# A nanobody against methylated-DNA–protein-cysteine methyltransferase

The surface this nanobody covers is made of strands, loops and helices, and it mixes small, nonpolar and charged side chains. It belongs to methylated-DNA–protein-cysteine methyltransferase, a DNA repair protein, here from Pseudomonadota.

Target sequence: MADRKEKYHAIIASPCGMLGIVADDAVRCIDFLPARMAARSPATPLARATVRQLKAYFRDARWQFDLPLVLTGTEHQRRVWRVLQTIPVGEVLCYGDVARRLNSGARAVGGACGRNPLPIIVPCHRVVASNGLGGFSGGPVAHATDIKQWLLRHEGA

Starting nanobody: QVQLQESGGGLVQAGGSLRLSCAASERLLNFGITGWYRQAPGKEREFVATIVLVGITYYADSVKGRFTISRDNAKNTVYLQMNSLKPEDTAVYYCAADDLESVEPAKYWGQGTQVTVSS

Structure prediction before any mutation:
């Protein structure tokens, strides 16, 4: 756990708790961190820009992120994440809707959403189950649903 | 400008209870993480409890089960209910809130309130 702090180029407080950001020449990772994690000033120009835009989003959900992203994953995962990026603020899709667009299955889409390396920016929280909220990749399992619910309410969805 | 004011400290016998309040000059509950820290004489300031805007709470092991943090949005106030107090809980208790506006991380701190637990 001591090594987690060293990999992040910024660690910030947010309405969703502490966020760790890996951003060198591209934004690579956003992690939800323990509440006791010490904050870290942005160490790169891109980490600084990422922090500024995240804070802008928390002030106003309609902020449109403009950051160079690297989304590392399988071909299927990347296709899912690209569909997520098309879901406007305030709107949601069901897992089945995304699956139909990709000629995939809802369970496979859910798995890909759960492995989203850039939650919030790539809006996996905008994909929900037909009978409720569904899962979320952010934070400890005990808090993941609360964070997803907050993000959706922040967005007016 | 954010200003934090603690109240509710005092002298109490072991096993007793106190409720600390932290009132803010701004809407802390709209912006994130608020918490309590304490500093006993000759020791470093240590984490006690925190509440995140989404309502998630965290506690130091030494106070878990005895202390409860809560928030009243209407009053812009965070509380620390301290039950089953022990002499080792004696400390100055500080309220802190994270600055969510600046890119540079910062905390706002209150001036502190003394809690003394006698045996």

Every structure and outcome here is a computed prediction, and nothing has been measured at the bench. Numbering runs sequentially along each chain and follows no antibody scheme. Each step makes one or two swaps in the running best, which begins as the starting nanobody.

## CDR1, CDR2 and CDR3 across the site

Step 1 is p.Leu29Glu in CDR1, where the leucine makes no lasting contact with the target. The variant comes out ahead in the prediction and becomes the running best. Glu29 has no steady partner either, but binder Val54 gains a backbone-to-backbone hydrogen bond with target Pro15. The benefit may be indirect, through the way the loops settle.

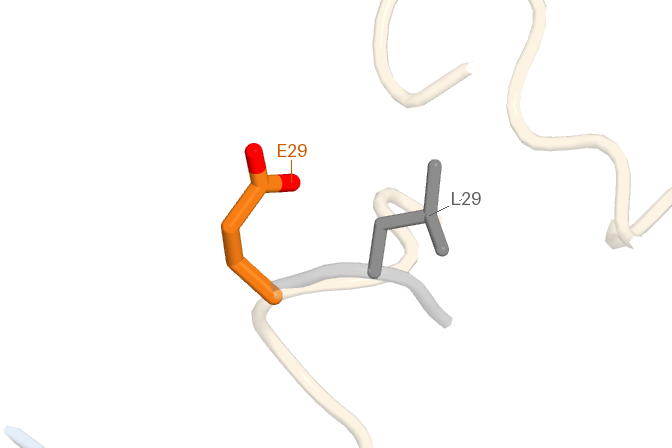
The p.Leu29Glu swap, with the old side chain gray and the new one orange; target residues, blue in close-ups, are too distant to appear. Each close-up shows one of several predicted models, with close polar atoms joined by dashes; the text follows the consensus of the predictions, so the two can differ.

Step 2 pairs p.Val52Phe with p.Ile56Asp in CDR2. Val52 rests on target Cys16 and Gly17, and Ile56 on target His143 and Ile147. The result is a large predicted loss, with no reliable placement of the nanobody. The ring may crowd the target's loop, or the aspartate may spoil a nonpolar contact.

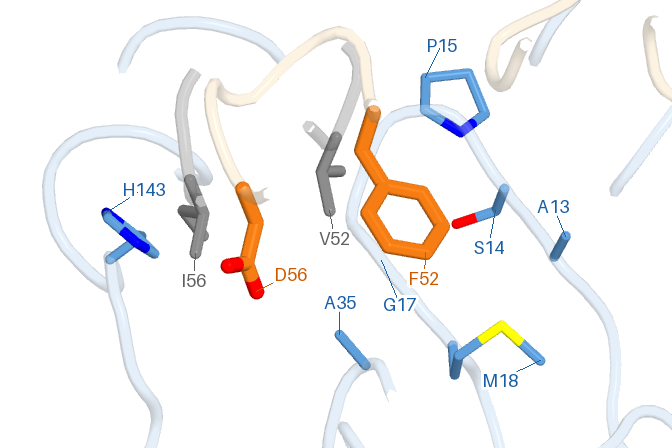
The p.Val52Phe and p.Ile56Asp swaps, with target residues including Pro15, Gly17 and His143.

Step 3 combines p.Ile33Thr in CDR1 with p.Glu104Leu in CDR3. Ile33 lies against target Ala13, Gly17 and Met18, while Glu104 hydrogen-bonds to target Ser41 and forms a salt bridge with Arg48. Predicted affinity decreases sharply, and no trustworthy pose emerges. Threonine offers less nonpolar surface, and leucine cannot make glutamate's polar bonds, so either could be responsible.

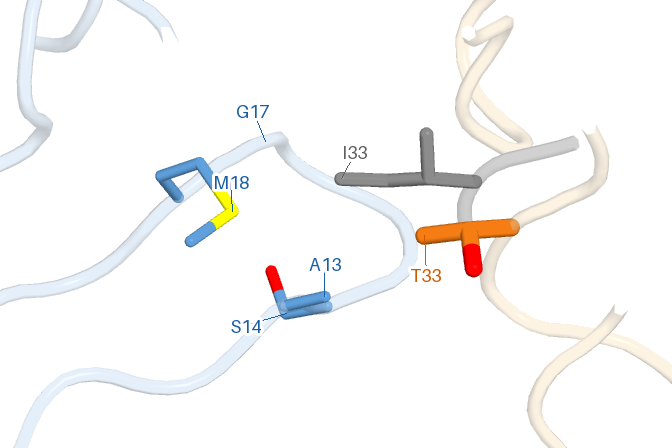
The p.Ile33Thr swap beside target Ala13, Ser14, Gly17 and Met18.

Step 4 makes p.Ile56Arg and, in CDR3, p.Asp98Thr. Ile56 touches target His143 and Ile147, and Asp98 touches target Ala13. This design is expected to be a much weaker binder, and its pose is uncertain. Both charged replacements of Ile56 accompany losses, which hints at a nonpolar preference, but neither is tested alone.

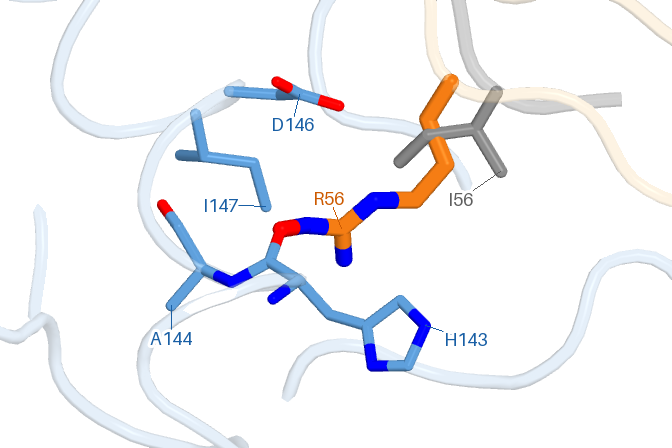
The p.Ile56Arg swap with target His143, Ala144, Asp146 and Ile147.

Step 5 joins p.Tyr58Asn in CDR2 to p.Glu104Lys. Tyr58 leans on target Ala35, and Glu104 bonds to target Ser41 and Arg48. The pair comes out far behind in the prediction, leaving no dependable contacts to read. Lysine would put a positive charge near Arg48, a plausible cause, though the asparagine may contribute.

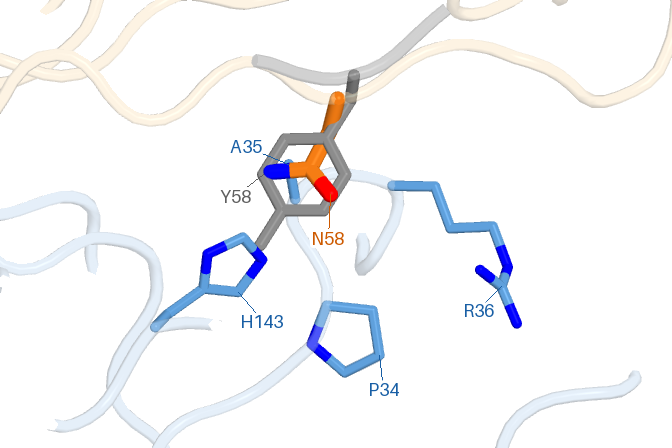
The p.Tyr58Asn swap near target Pro34, Ala35, Arg36 and His143.

## Around the target's Pro15 loop and Lys55 helix

Step 6 is p.Ser102Gln in CDR3, where the serine's backbone hydrogen-bonds to target Lys55. Predicted affinity is essentially unchanged, and the running best keeps serine. Glutamine makes the same bond, which is reasonable for an interaction that uses the main chain.

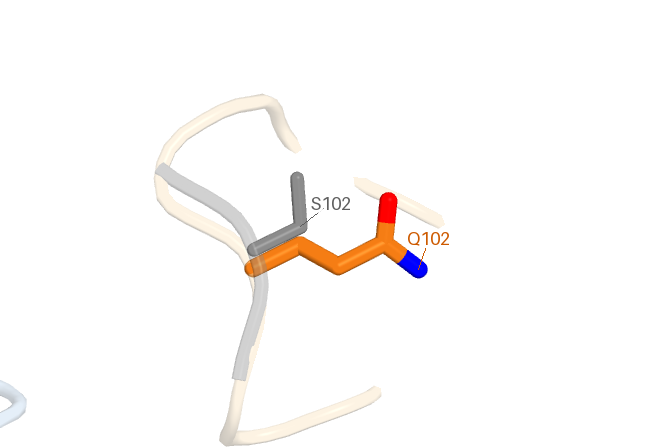
The p.Ser102Gln swap, with no target residue near enough to draw.

Step 7 is p.Gly32Ala in CDR1, where the glycine only grazes target Ser14 and Pro15. This brings a predicted gain, and Ala32 joins Glu29 in the running best. The alanine sits against target Ala13 and Ser14. Other contacts adjust: framework Phe47 reaches target Ala35, for example, while binder Val103 leaves target Pro42. The added methyl group probably fills a small gap, and it may also stiffen the loop.

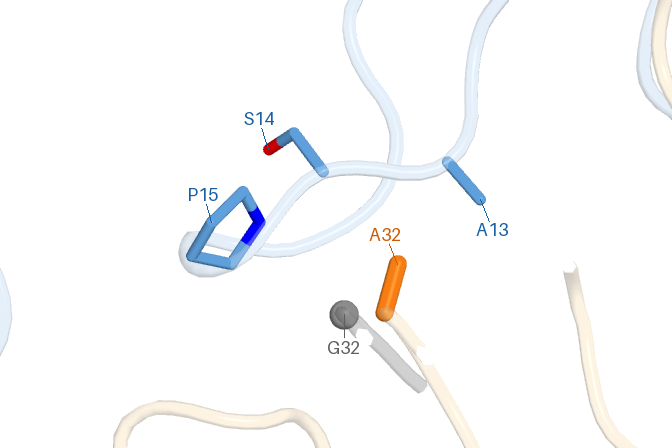
The p.Gly32Ala swap beside target Ala13, Ser14 and Pro15.

Step 8 makes p.Leu100Glu in CDR3. The leucine touches target Pro15, and its backbone hydrogen-bonds to target Lys55. Predicted affinity decreases greatly. The complex cannot be modelled with confidence, but a carboxylate is likely a poor substitute for leucine against proline's nonpolar ring.

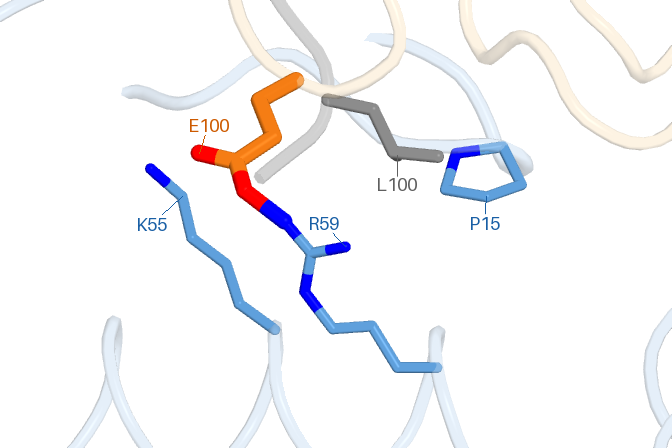
The p.Leu100Glu swap with target Pro15, Lys55 and Arg59.

Step 9 is p.Val52Tyr, at a valine that now rests on target Gly17. The prediction puts it far behind. Tyrosine keeps that contact, reaches target Ala35 and hydrogen-bonds to its backbone, while binder Phe47 loses its hold on Ala35. New contacts need not mean a better fit, and the ring may simply be too bulky here.

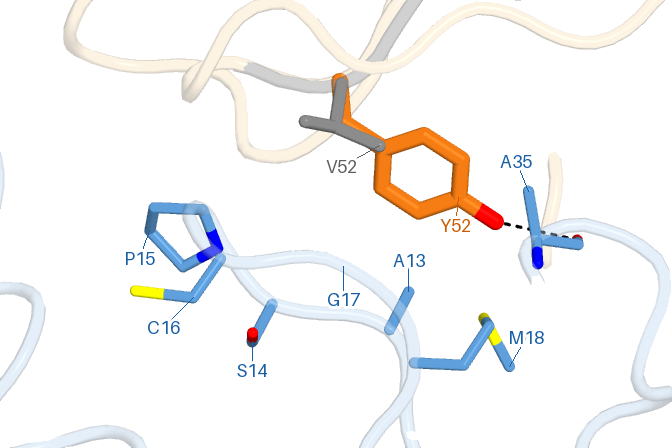
The p.Val52Tyr swap with target Ala13 through Met18, and Ala35.

Step 10 shortens a CDR3 side chain with p.Glu101Asp. In the running best, Glu101 merely brushes target Lys55. A large predicted loss follows. Asp101 forms a salt bridge with target Arg59, but the lost contacts include binder Leu100's backbone bond to Lys55 and binder Ile33's contact with target Gly17. Reaching the arginine with a shorter side chain may pull CDR3 out of position.

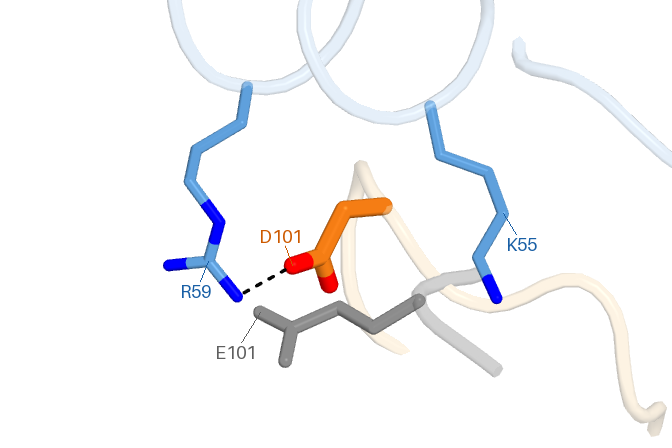
The p.Glu101Asp swap near target Lys55 and Arg59.

Step 11 is p.Ile33Phe, replacing the side chain that covers target Ala13, Gly17 and Met18. The variant is expected to be a weaker binder. The nanobody shifts, Phe33 retains only Ala13, and binder Ala32 loses its own contact with that residue. A rigid, flat ring seems to follow this surface less well than branched isoleucine.

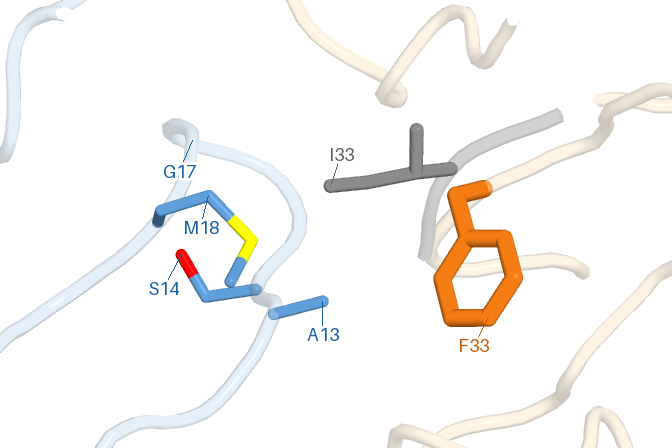
The p.Ile33Phe swap with target Ala13, Ser14, Gly17 and Met18.

Step 12 combines p.Ala32Trp with p.Val103Phe in CDR3. Ala32 touches target Ala13 and Ser14, and Val103 lies on the target's helix at Val51 and Arg52. Predicted affinity decreases. In an altered pose, Trp32 meets target Pro15, Phe58 and Arg59, while Phe103 meets target Ile12, Ser41, Pro42 and Val51. Binder Ile33 comes away from target Gly17 and Met18, suggesting that one or both rings lever the nanobody out of its seat.

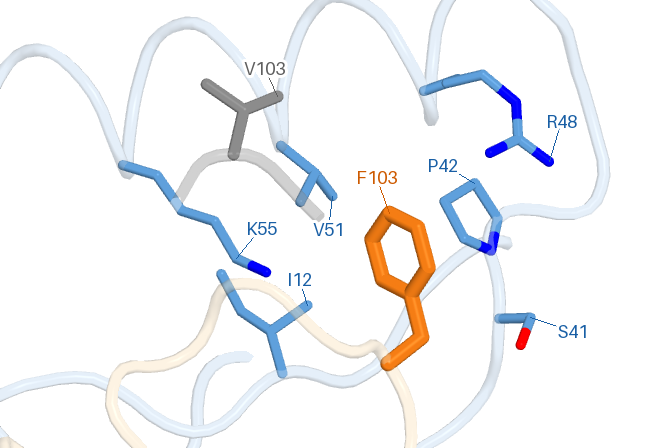
The p.Val103Phe swap, with the old binder laid onto the new pose, among target residues including Ile12, Ser41, Pro42 and Val51.

Step 13 makes p.Asp99Glu in CDR3, where the aspartate has only a glancing contact with target Lys55. It comes out far behind in the prediction. Glu99 finds no stable partner, the nanobody moves, and binder Ile33 again loses target Gly17 and Met18. Since the charge is unchanged, aspartate's shorter length may matter for the shape of CDR3.

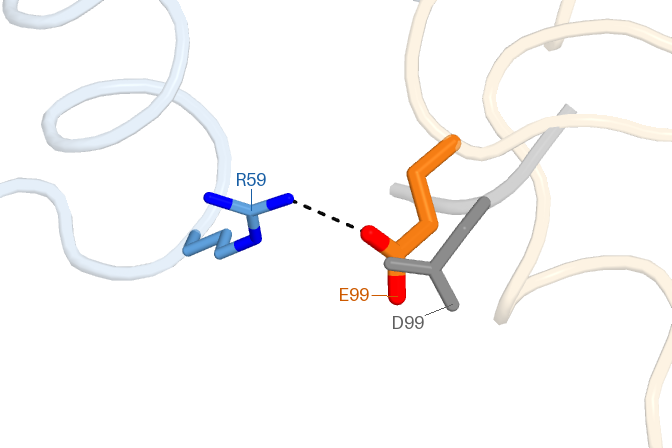
The p.Asp99Glu swap near target Arg59, with the old binder superimposed on the new pose.

Step 14 is p.Ser102Glu, at the serine whose backbone bonds to target Lys55. The predicted loss is large. Glu102 hardly reaches Lys55, the pose changes, and binder Ala32 parts from target Ala13 and Ser14. Similarly sized glutamine is tolerated, so charge is the likelier cause, perhaps through repulsion within an already acidic CDR3.

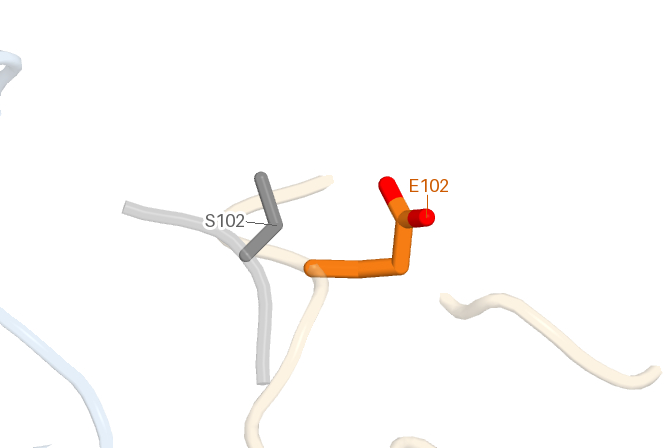
The p.Ser102Glu swap, with no target residue within drawing range.

## CDR2 and the target's Pro15 and Ala35 loops

Step 15 pairs p.Val54Ala with p.Tyr58Glu. Val54 touches target Pro15, Cys16 and Trp150 and shares a backbone hydrogen bond with Pro15, while Tyr58 touches target Ala35 and His143. Predicted affinity increases greatly, and both swaps enter the running best.

Ala54 keeps the backbone bond and the contacts with Cys16 and Trp150. Glu58 lies against target Pro34 and Ala35 and hydrogen-bonds to the backbone of Ala35 and Arg36. Nearby, binder Ile33 gains target Ala35, and binder Val52 trades target Gly17 for Pro15 and Cys16. A carboxylate suits exposed backbone NH groups, which makes Glu58 an attractive explanation, but neither swap is isolated.

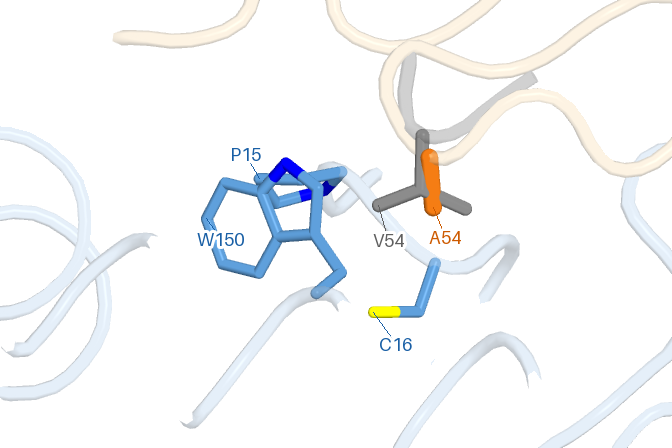
The p.Val54Ala swap beside target Pro15, Cys16 and Trp150.

Step 16 is p.Val52Ala, trimming the valine that now sits on target Pro15 and Cys16. This variant is expected to be a much weaker binder, so valine stays. Ala52 only skims the target's loop, binder Ala54 loses target Cys16, and binder Phe47 loses target Arg36. Taken with the aromatic swaps, this suggests a space that alanine underfills and a ring overfills.

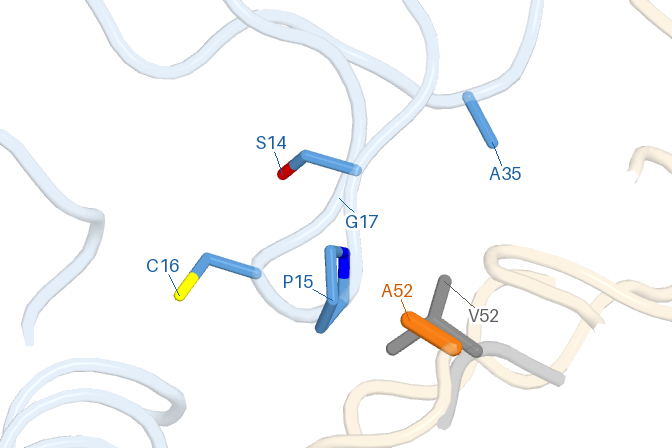
The p.Val52Ala swap with target Ser14, Pro15, Cys16, Gly17 and Ala35.

## The interface as a whole

The best design overall carries p.Leu29Glu, p.Gly32Ala, p.Val54Ala and p.Tyr58Glu. It comes out far ahead of the starting nanobody in the prediction, and its interface is modelled with confidence.

Final nanobody: QVQLQESGGGLVQAGGSLRLSCAASERLENFAITGWYRQAPGKEREFVATIVLAGITEYADSVKGRFTISRDNAKNTVYLQMNSLKPEDTAVYYCAADDLESVEPAKYWGQGTQVTVSS

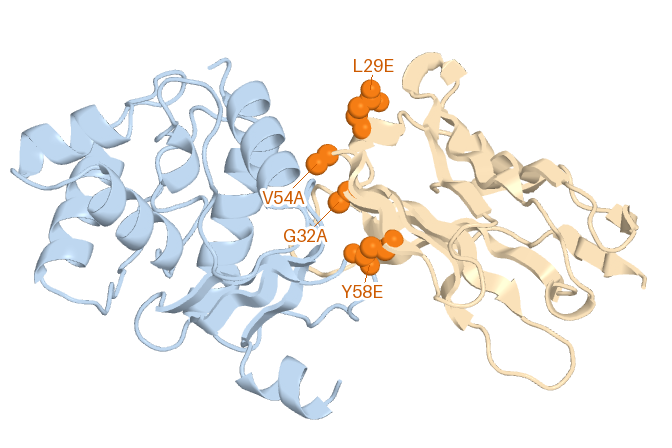
The whole final complex, with the target pale blue, the binder pale orange and the side chains that differ from the start as orange spheres.

The predictions favor small to medium nonpolar side chains against the target's stretch from Ala13 to Met18: alanine at binder position 32, isoleucine at 33, valine at 52 and leucine at 100. They also favor binder Ala54 and Glu58 as a pair, facing target Trp150 and the Ala35–Arg36 backbone respectively, and Glu29 away from the contact surface. Binder Ile56 near target His143, Val103 on target Val51, and Glu104 opposite target Arg48 appear worth keeping, although that evidence comes only from paired swaps.

The predictions disfavor aromatic rings at binder positions 33 and 52, alanine at 52, added negative charge at 100 or 102, and exchanging aspartate and glutamate at 99 or 101. On this target, they favor preserving the close fit around the Pro15 loop over adding a bond that disturbs neighbouring contacts.